# Side-chain requirements for a minibinder against a phosphotransferase IIA component

This site asks a binder to cover exposed nonpolar side chains on a helical surface while accommodating the polar and charged groups around them. Burying the former is generally favorable, but removing water from the latter carries a cost unless the binder supplies hydrogen-bonding partners. The target is the N,N'-diacetylchitobiose-specific phosphotransferase enzyme IIA component from Bacillota, and the binder is a 77-residue miniprotein.

Target sequence: MDSQVINVAMEIILHAGEARNLATKAMSAELRGEREESNKLLSSAKESIKKAHLCQTKVIQEEARGHKIEIGLLFIHAQDTLMTIATEVNVIEQMINMNQHLEDKINKLICK

Starting binder sequence: SRKLTPLDEAIVVIVVRVLEGVDRNYVIREGSKRINEVAREEGLSEEELADAWRIVRMIKNGESNAELVKAANKIFQ

Co-folded model of the target and the binder:
């Protein structure tokens, strides 16, 4: 595997891991009733997913420029990790949205 | 030529396991075993092992994942 691909694979895994950590913290904040902090953390998680996808794009761009890049098992693993965590972040986002929606409905029902 | 050595592979495995959330004490133990195996099999000097042991020390010291990736990137440049 090309050393450049190793570096990109590690960057993808790093940013995906950061996104998962931030999304987990967002859910914890939501469960504590800290909606503003939850939304901020979720937004930061989505930013980390973007960073991981940008790393992915660098490899595609080098191949399009005619540079033959040897894709190894580590890079394939990095892609799997990114897609799995991106799905996890999306699910957490939906859970947070649902909780906020239900909370708003409950507050309207019991508010004077 | 950018051929990966067995030591390079050991470093990559160590870093990636930490990035994925594997217990750091486990990674230190198993990674150190692998570094010693490679050193014996390849006849490597302490100077040749310096980067690998630096990574292990960074993990022991609680260095962030971002700092580990920076260090690994320098090794593979």
């Amino acid at each position: 595997m090309d050393s450049q691909v190793i570096n990109v694979a590690m960057e993808i895994i790093l940013h995906a891991g950061e996104a998962r950590n931030l999304a987990t913290k967002a859910m914890s904040a939501e469960l504590r009733g800290e909606r503003e902090e939850s939304n901020k953390l979720l937004s930061s998680a989505k930013e980390s997913i973007k960073k991981a996808h940008l790393c992915q794009t660098k490899v595609i761009q080098e191949e399009a420029r005619g540079h033959k890049i040897e894709i190894g098992l580590l890079f394939i693993h990095a892609q799997d990790t990114l897609m799995t965590i991106a799905t996890e972040v999306n699910v957490i986002e939906q859970m947070i949205n649902m909780n906020q929606h239900l909370e708003d409905k409950i507050n309207k029902l019991i508010c004077k | 030529s950018r051929k990966l050595t067995p030591l390079d592979e050991a470093i990559v495995v160590i870093v990636v396991r930490v990035l994925e959330g594997v217990d750091r004490n486990y990674v230190i133990r198993e990674g150190s075993k692998r570094i010693n195996e490679v050193a014996r099999e390849e006849g490597l000097s302490e100077e040749e092992l310096a980067d690998a042991w630096r990574i292990v020390r960074m993990i022991k010291n609680g260095e962030s994942n971002a700092e580990l990736v920076k260090a690994a990137n320098k090794i593979f440049q």

In helix 1 of the starting binder, V15, V16 and L19 together cover target M10, I13 and L74, while binder E20 hydrogen-bonds to target H77. In binder helix 4, V69, A72, N73 and F76 lie along target S3, I6, N7, M10, E11 and L14. Binder L4, in the N-terminal loop, rests against target I6.

All structures and effects here are computed rather than measured, with each outcome drawn from a comparison of how predicted interfaces are rated. Each variant is made from, and compared with, the best design so far.

## 1. V16W and F76W

The variant carrying V16W and F76W is expected to be a weaker binder than the starting design. Binder W16 keeps the valine's contacts with target I13 and L74 and spreads onto A9, M10, H77 and A78. Binder W76 loses the backbone hydrogen bond to target S3. Packing of binder E20 against target H77, and of binder A72 against target M10, also disappears, suggesting that the large rings displace their neighbors.

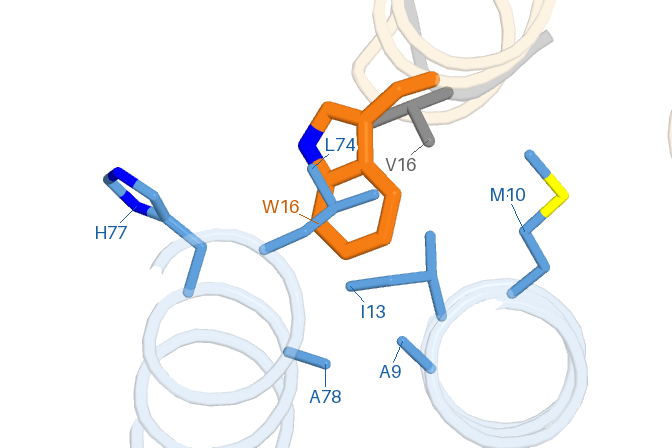
V16W beside target A9, M10, I13, L74, H77 and A78, with the old side chain in gray, the new one in orange and target residues in blue. Here and below, any dashes link polar atoms that lie close in one sampled model; a bond that most other predictions lack is treated as absent in the text.

## 2. L19N and E20Q

With L19N and E20Q, predicted binding is greatly reduced. The substitutions put a polar amide where binder L19 covers target I13 and neutralize the carboxylate facing target H77. Either change could be costly, but the variant cannot be placed reliably on the target, so its contacts are unknown.

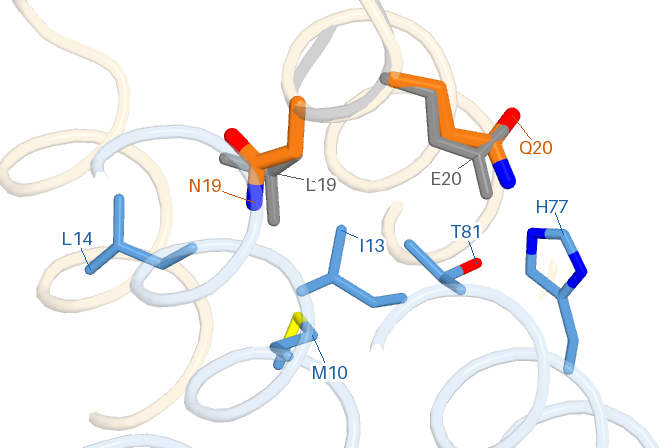
L19N and E20Q, superimposed on the earlier design's pose, near target I13, L14 and H77.

## 3. L19N and A66F

Pairing L19N with A66F is predicted to destabilize the complex severely. Binder A66, in helix 4, originally only grazes target L14, and no dependable arrangement emerges to show where a phenylalanine would sit. The recurrence of L19N points to lost nonpolar cover over target I13, although neither variant isolates it.

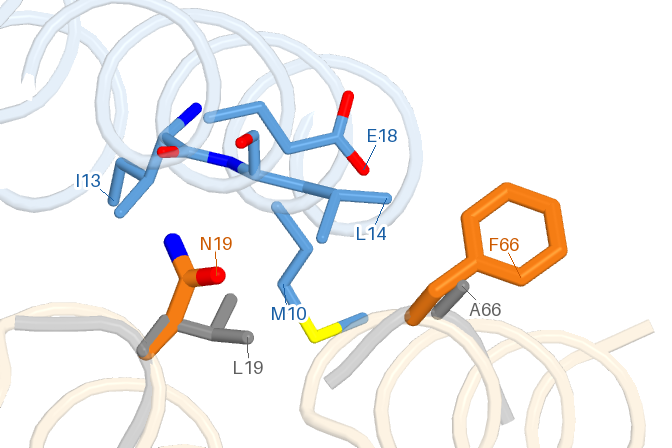
L19N and A66F, overlaid on the earlier design's pose, with target M10, I13, L14 and E18.

## 4. V69T and Q77I

V69T with Q77I reduces predicted binding. Binder V69 lies against target E11 and L14, whereas threonine meets M10 and L14. At the binder's C-terminus, isoleucine gives up the glutamine's marginal contact with target N7. A hydroxyl beside nonpolar target residues may be unfavorable, and the new isoleucine offers no evident compensation.

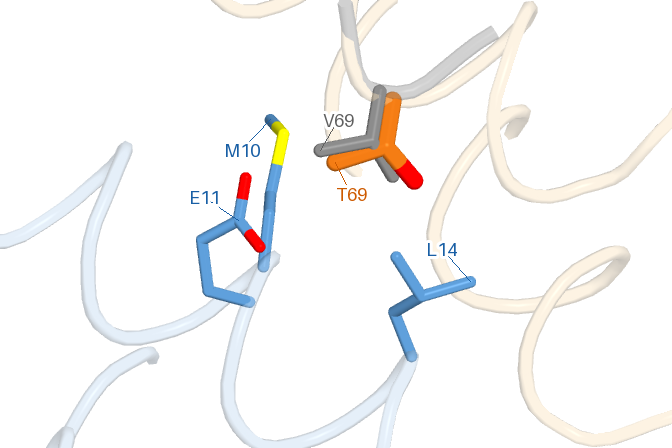
V69T with target M10, E11 and L14.

## 5. V12Y and V16D

Introducing V12Y and V16D into helix 1 is expected to give a weaker binder. Binder Y12 reaches much further than valine, contacting target I6, A9, M10 and L74 and hydrogen-bonding to the L74 backbone. Binder D16 gains a hydrogen bond to target H77 but abandons I13 and L74, and binder E20 no longer lies against that histidine. The lost packing may outweigh the new bonds.

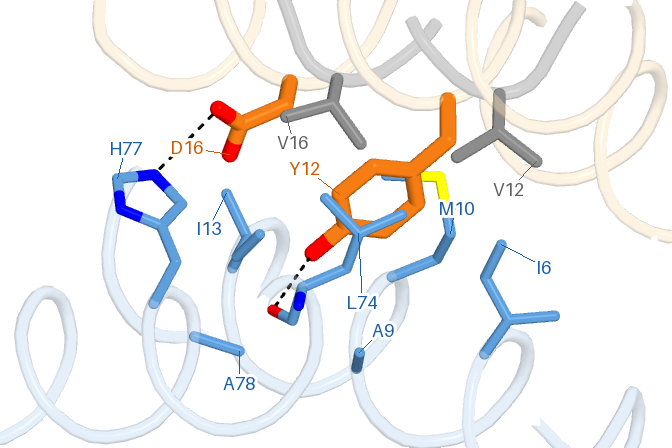
V12Y and V16D among target I6, M10, I13, L74 and H77.

## 6. A72E and N73Y

Together, A72E and N73Y are predicted to destabilize the complex. In the starting design, binder A72 touches target M10, while binder N73 rests on target N7 and hydrogen-bonds to E11. The new geometry is uncertain, but a charge beside methionine and a bulky ring at the polar edge are both plausible liabilities.

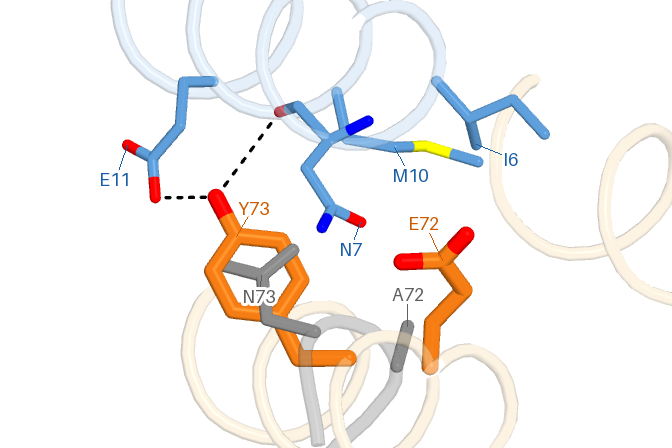
A72E and N73Y near target I6, N7, M10 and E11.

## 7. R2H and E20S

For R2H with E20S, predicted binding is reduced. Binder R2 initially just brushes target M1 and S3, so the more substantial interaction at stake is between binder E20 and target H77. Serine is uncharged and may be too short to maintain it, though no trustworthy placement is available to check this.

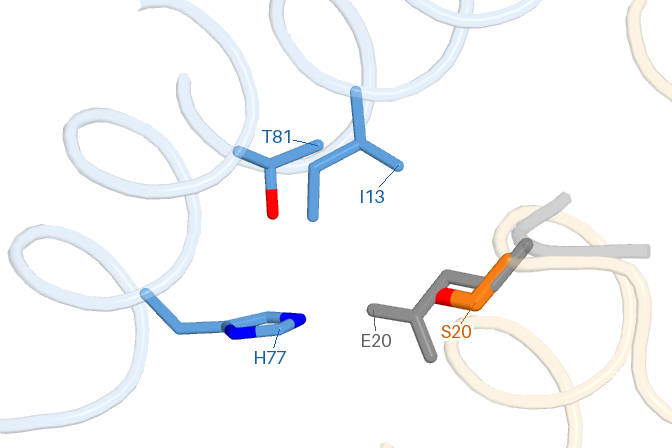
E20S with target I13, H77 and T81.

## 8. V16L and L19M

The V16L and L19M variant is expected to bind more weakly. Both binder positions originally contact target I13, and both remain hydrophobic, yet the binding orientation becomes uncertain. This suggests that shape matters as well as nonpolar character at one or both positions.

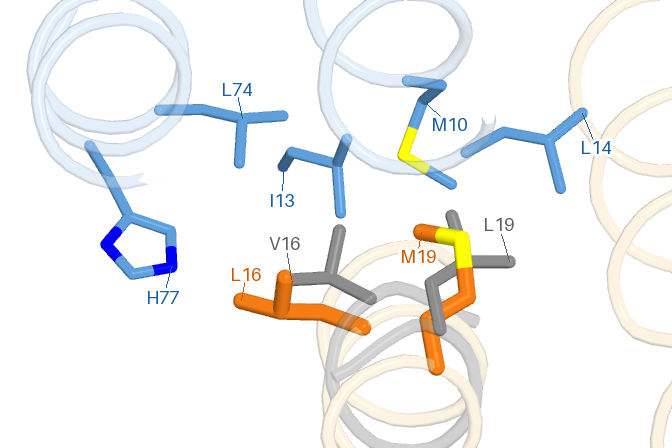
V16L and L19M beside target M10, I13, L14, L74 and H77.

## 9. R2I and E20L

R2I and E20L sharply reduce predicted binding. Leucine at binder position 20 cannot reproduce the glutamate's side-chain hydrogen bond to target H77. That loss would fit the glutamine and serine results, but the loop substitution may contribute, and the new contacts cannot be assigned.

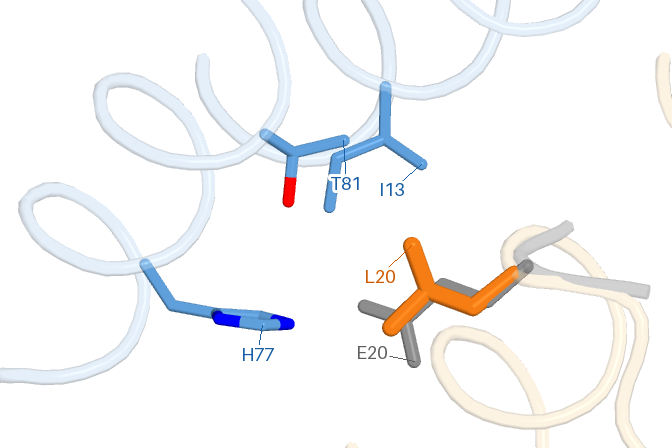
E20L near target I13, H77 and T81.

## 10. E20D and N73D

With E20D and N73D, predicted binding is essentially unchanged, and the starting design is retained. Binder D20 preserves both the hydrogen bond and the packing with target H77. Binder D73 replaces a hydrogen bond to target E11 with a nearby like charge, and binder F76 leaves target M10. New contacts from binder L4 to target M1 and binder A66 to target L14 may offset these costs.

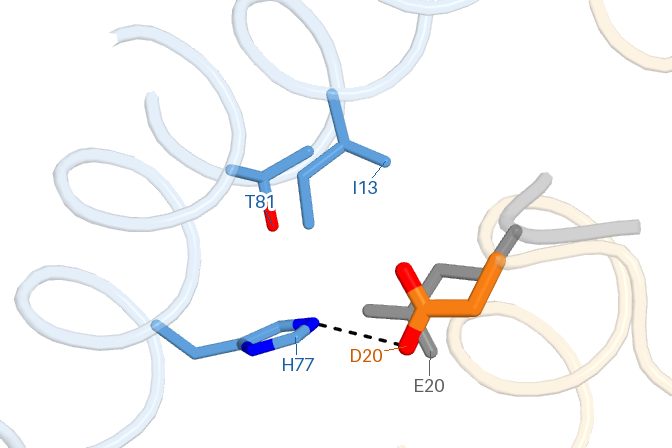
E20D beside target I13, H77 and T81.

## 11. V15A and N73R

Combining V15A with N73R is predicted to destabilize the complex. Alanine trims a binder side chain that covers target M10. Arginine could in principle pair with target E11, but it is much longer than the asparagine it replaces. The modelled arrangement is too uncertain to distinguish their effects.

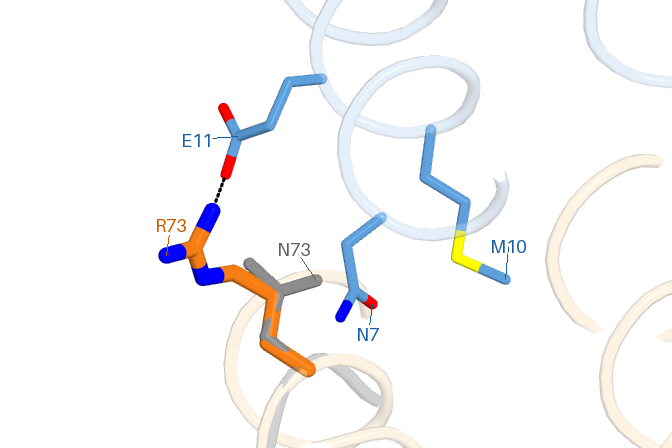
N73R with target N7, M10 and E11.

## 12. R2Y and L4V

The loop substitutions R2Y and L4V are expected to yield a weaker binder. Binder Y2 settles against target S3, which arginine only skims, while binder V4 retains just a trace of the leucine's contact with target I6. These small shifts do not clearly explain the result.

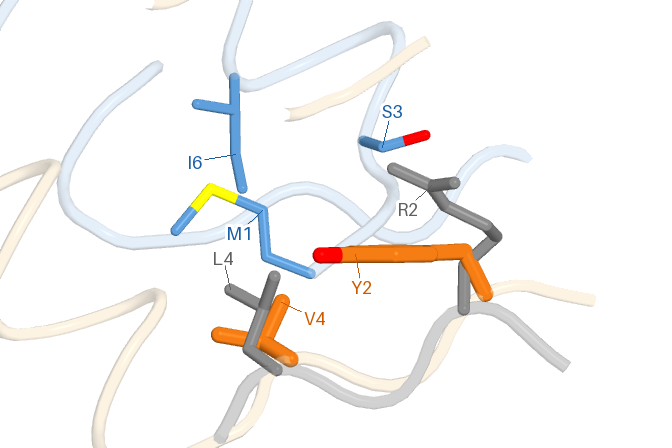
R2Y and L4V near target M1, S3 and I6.

## 13. R2S and A72F

R2S with A72F leaves predicted binding about the same, and neither is adopted. Binder S2 forms a main-chain hydrogen bond with target M1, and binder F72 adds target I6 to the alanine's contact with M10. Target M10 gains binder V16 and V69 as neighbors but loses binder F76, so the packing seems mainly to be redistributed.

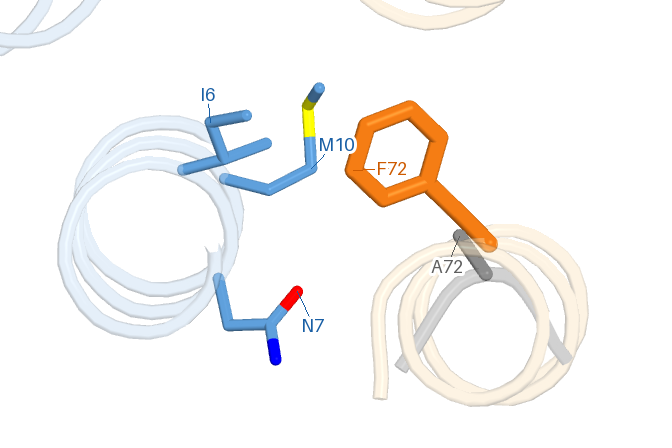
A72F beside target I6, N7 and M10.

## 14. L19W and Q77K

The L19W and Q77K variant is expected to be a much weaker binder. Binder Q77 has little contact to lose, whereas binder L19 sits directly against target I13. Tryptophan may be too large there, although this remains an inference without a reliable bound structure or separate substitutions.

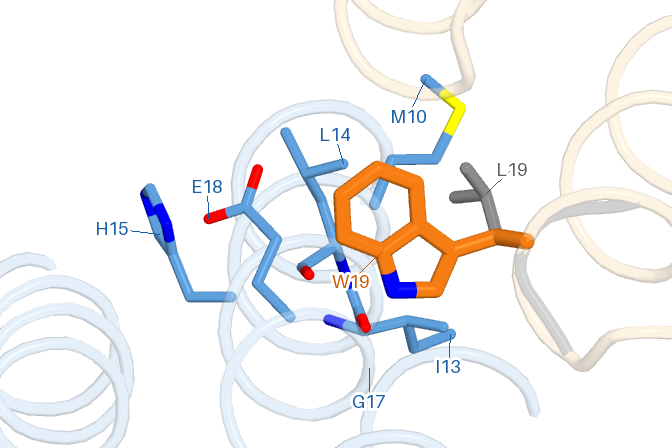
L19W, superimposed on the earlier design's pose, near target I13, L14, G17 and E18.

## 15. V12A and E20D

With V12A and E20D, predicted binding is improved, and both are carried forward. Binder A12 fits against target I6, which valine only grazes, and binder D20 maintains the interaction with target H77. Elsewhere, binder R2 gains backbone hydrogen bonding with target S3, and binder K3 forms a salt bridge with target E70. The shorter side chains may let the binder seat more favorably, but neither can be credited alone.

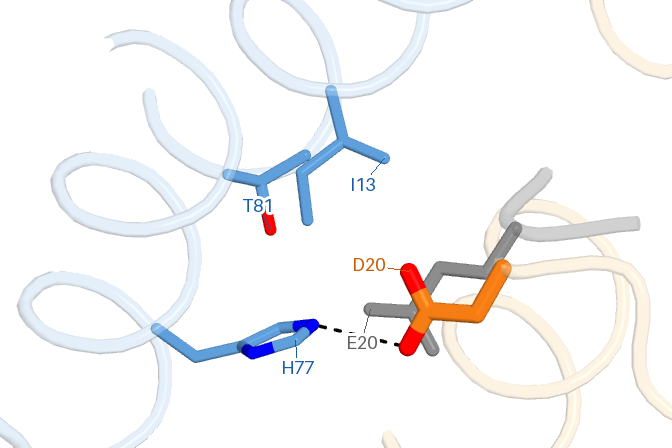
E20D with target I13, H77 and T81.

## 16. L4A and N73S

Adding L4A and N73S is predicted to stabilize the complex further, making this the best design so far. Binder A4 sheds the leucine's packing with target M1, S3 and I6 but keeps the main-chain hydrogen bond now present with M1. Binder S73 gives up the bond to target E11 and only brushes N7 and M10. Binder F76 gains target N7, while binder A12 draws back from target I6. Since contacts are mostly lost, they do not readily explain the gain.

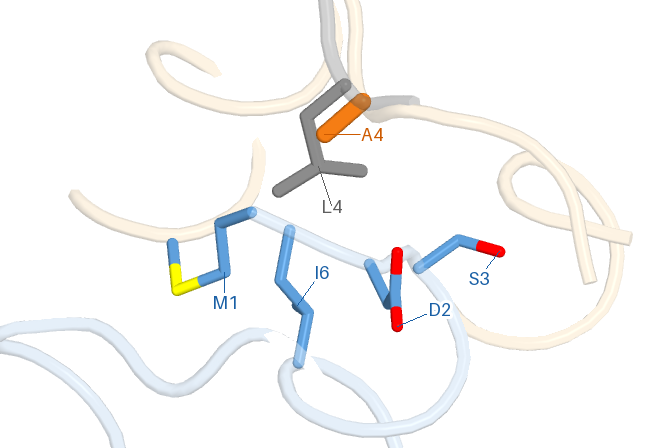
L4A beside target M1, D2, S3 and I6.

## 17. A12L and F76Y

A12L and F76Y greatly reduce predicted binding relative to variant 16. Binder L12 reaches target M10 and L74, but binder Y76 loses the phenylalanine's contacts with target N7 and M10. The backbone hydrogen bonds from binder R2 and A4 to target S3 and M1 also vanish. Added bulk may shift the binder enough to disengage its loop.

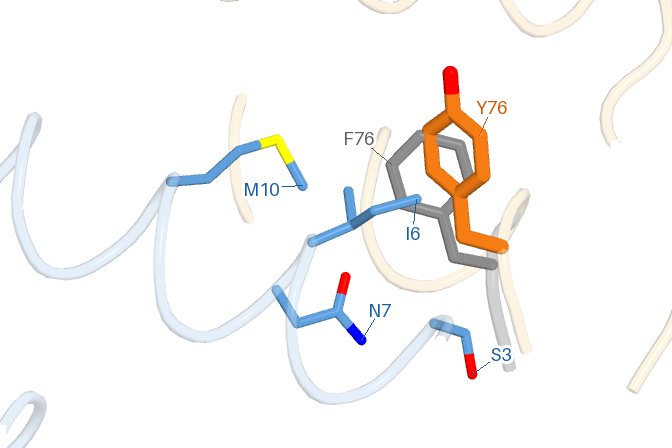
F76Y with target S3, I6, N7 and M10.

## 18. R2H and A4Y

R2H combined with A4Y is predicted to destabilize the complex substantially. Binder H2 leans on target S3, and binder Y4 on target M1 and I6, but both positions lose their backbone hydrogen bonds. Binder F76 also leaves target N7. Side-chain packing appears to be a poor replacement for main-chain pairing in this loop.

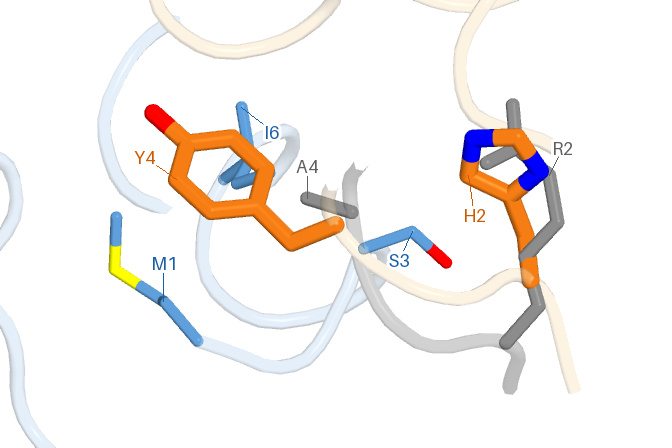
R2H and A4Y near target M1, S3 and I6.

## 19. E63K and F76I

The variant with E63K and F76I is expected to be a stronger binder than variant 16, and both substitutions are kept. Binder I76 nestles against target S3, I6 and N7, giving up the M10 contact and the hydrogen bond to S3, while binder L19 extends to target L14. A compact aliphatic group may suit this end of the site. Binder loop position 63 makes no persistent contact before or after, though its charge reversal could act at longer range.

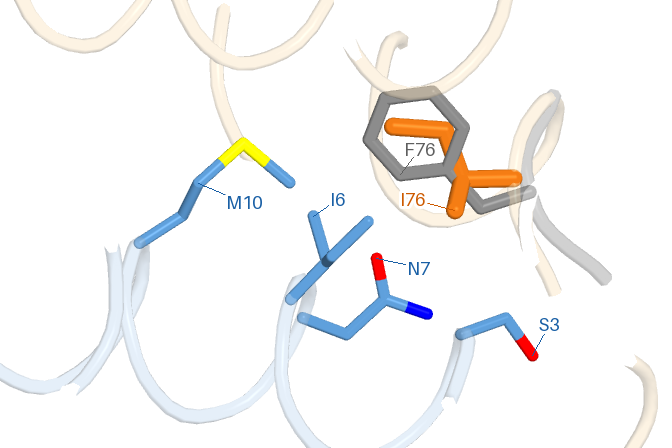
F76I beside target S3, I6, N7 and M10.

## The final design and the preferences of the site

Variant 19 is the best design overall, carrying L4A, V12A, E20D, E63K, N73S and F76I. Its interface is modelled with confidence, and predicted binding is greatly improved over the start.

Final binder sequence: SRKATPLDEAIAVIVVRVLDGVDRNYVIREGSKRINEVAREEGLSEEELADAWRIVRMIKNGKSNAELVKAASKIIQ

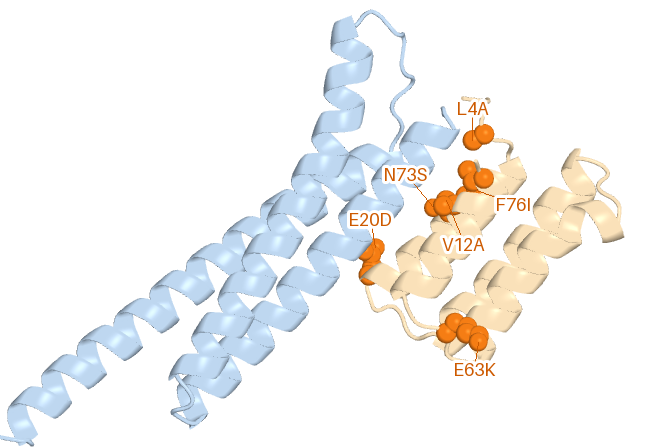
The final complex, with the target in pale blue, the binder in pale orange and side chains that differ from the start as orange spheres.

Because every variant changes two residues, preferences at individual positions are inferred. The predictions favor a core of modest aliphatic side chains: binder V15, V16, L19, V69 and A72 over target M10, I13, L14 and L74, with binder I76 beside target I6 and N7. Variants that make this core more polar fare worse, as do those enlarging binder position 16, 19 or 76, although position 72 tolerates phenylalanine.

At the edges, the predictions favor a carboxylate at binder position 20 facing target H77, and small residues at binder positions 4, 12 and 73. They also favor an N-terminal loop that pairs its backbone with target M1 and S3 and brings binder K3 to target E70. The changes they argue against are removing the acid at binder position 20, replacing binder V16 or L19, and adding bulk that gains packing at the expense of the loop's hydrogen bonds.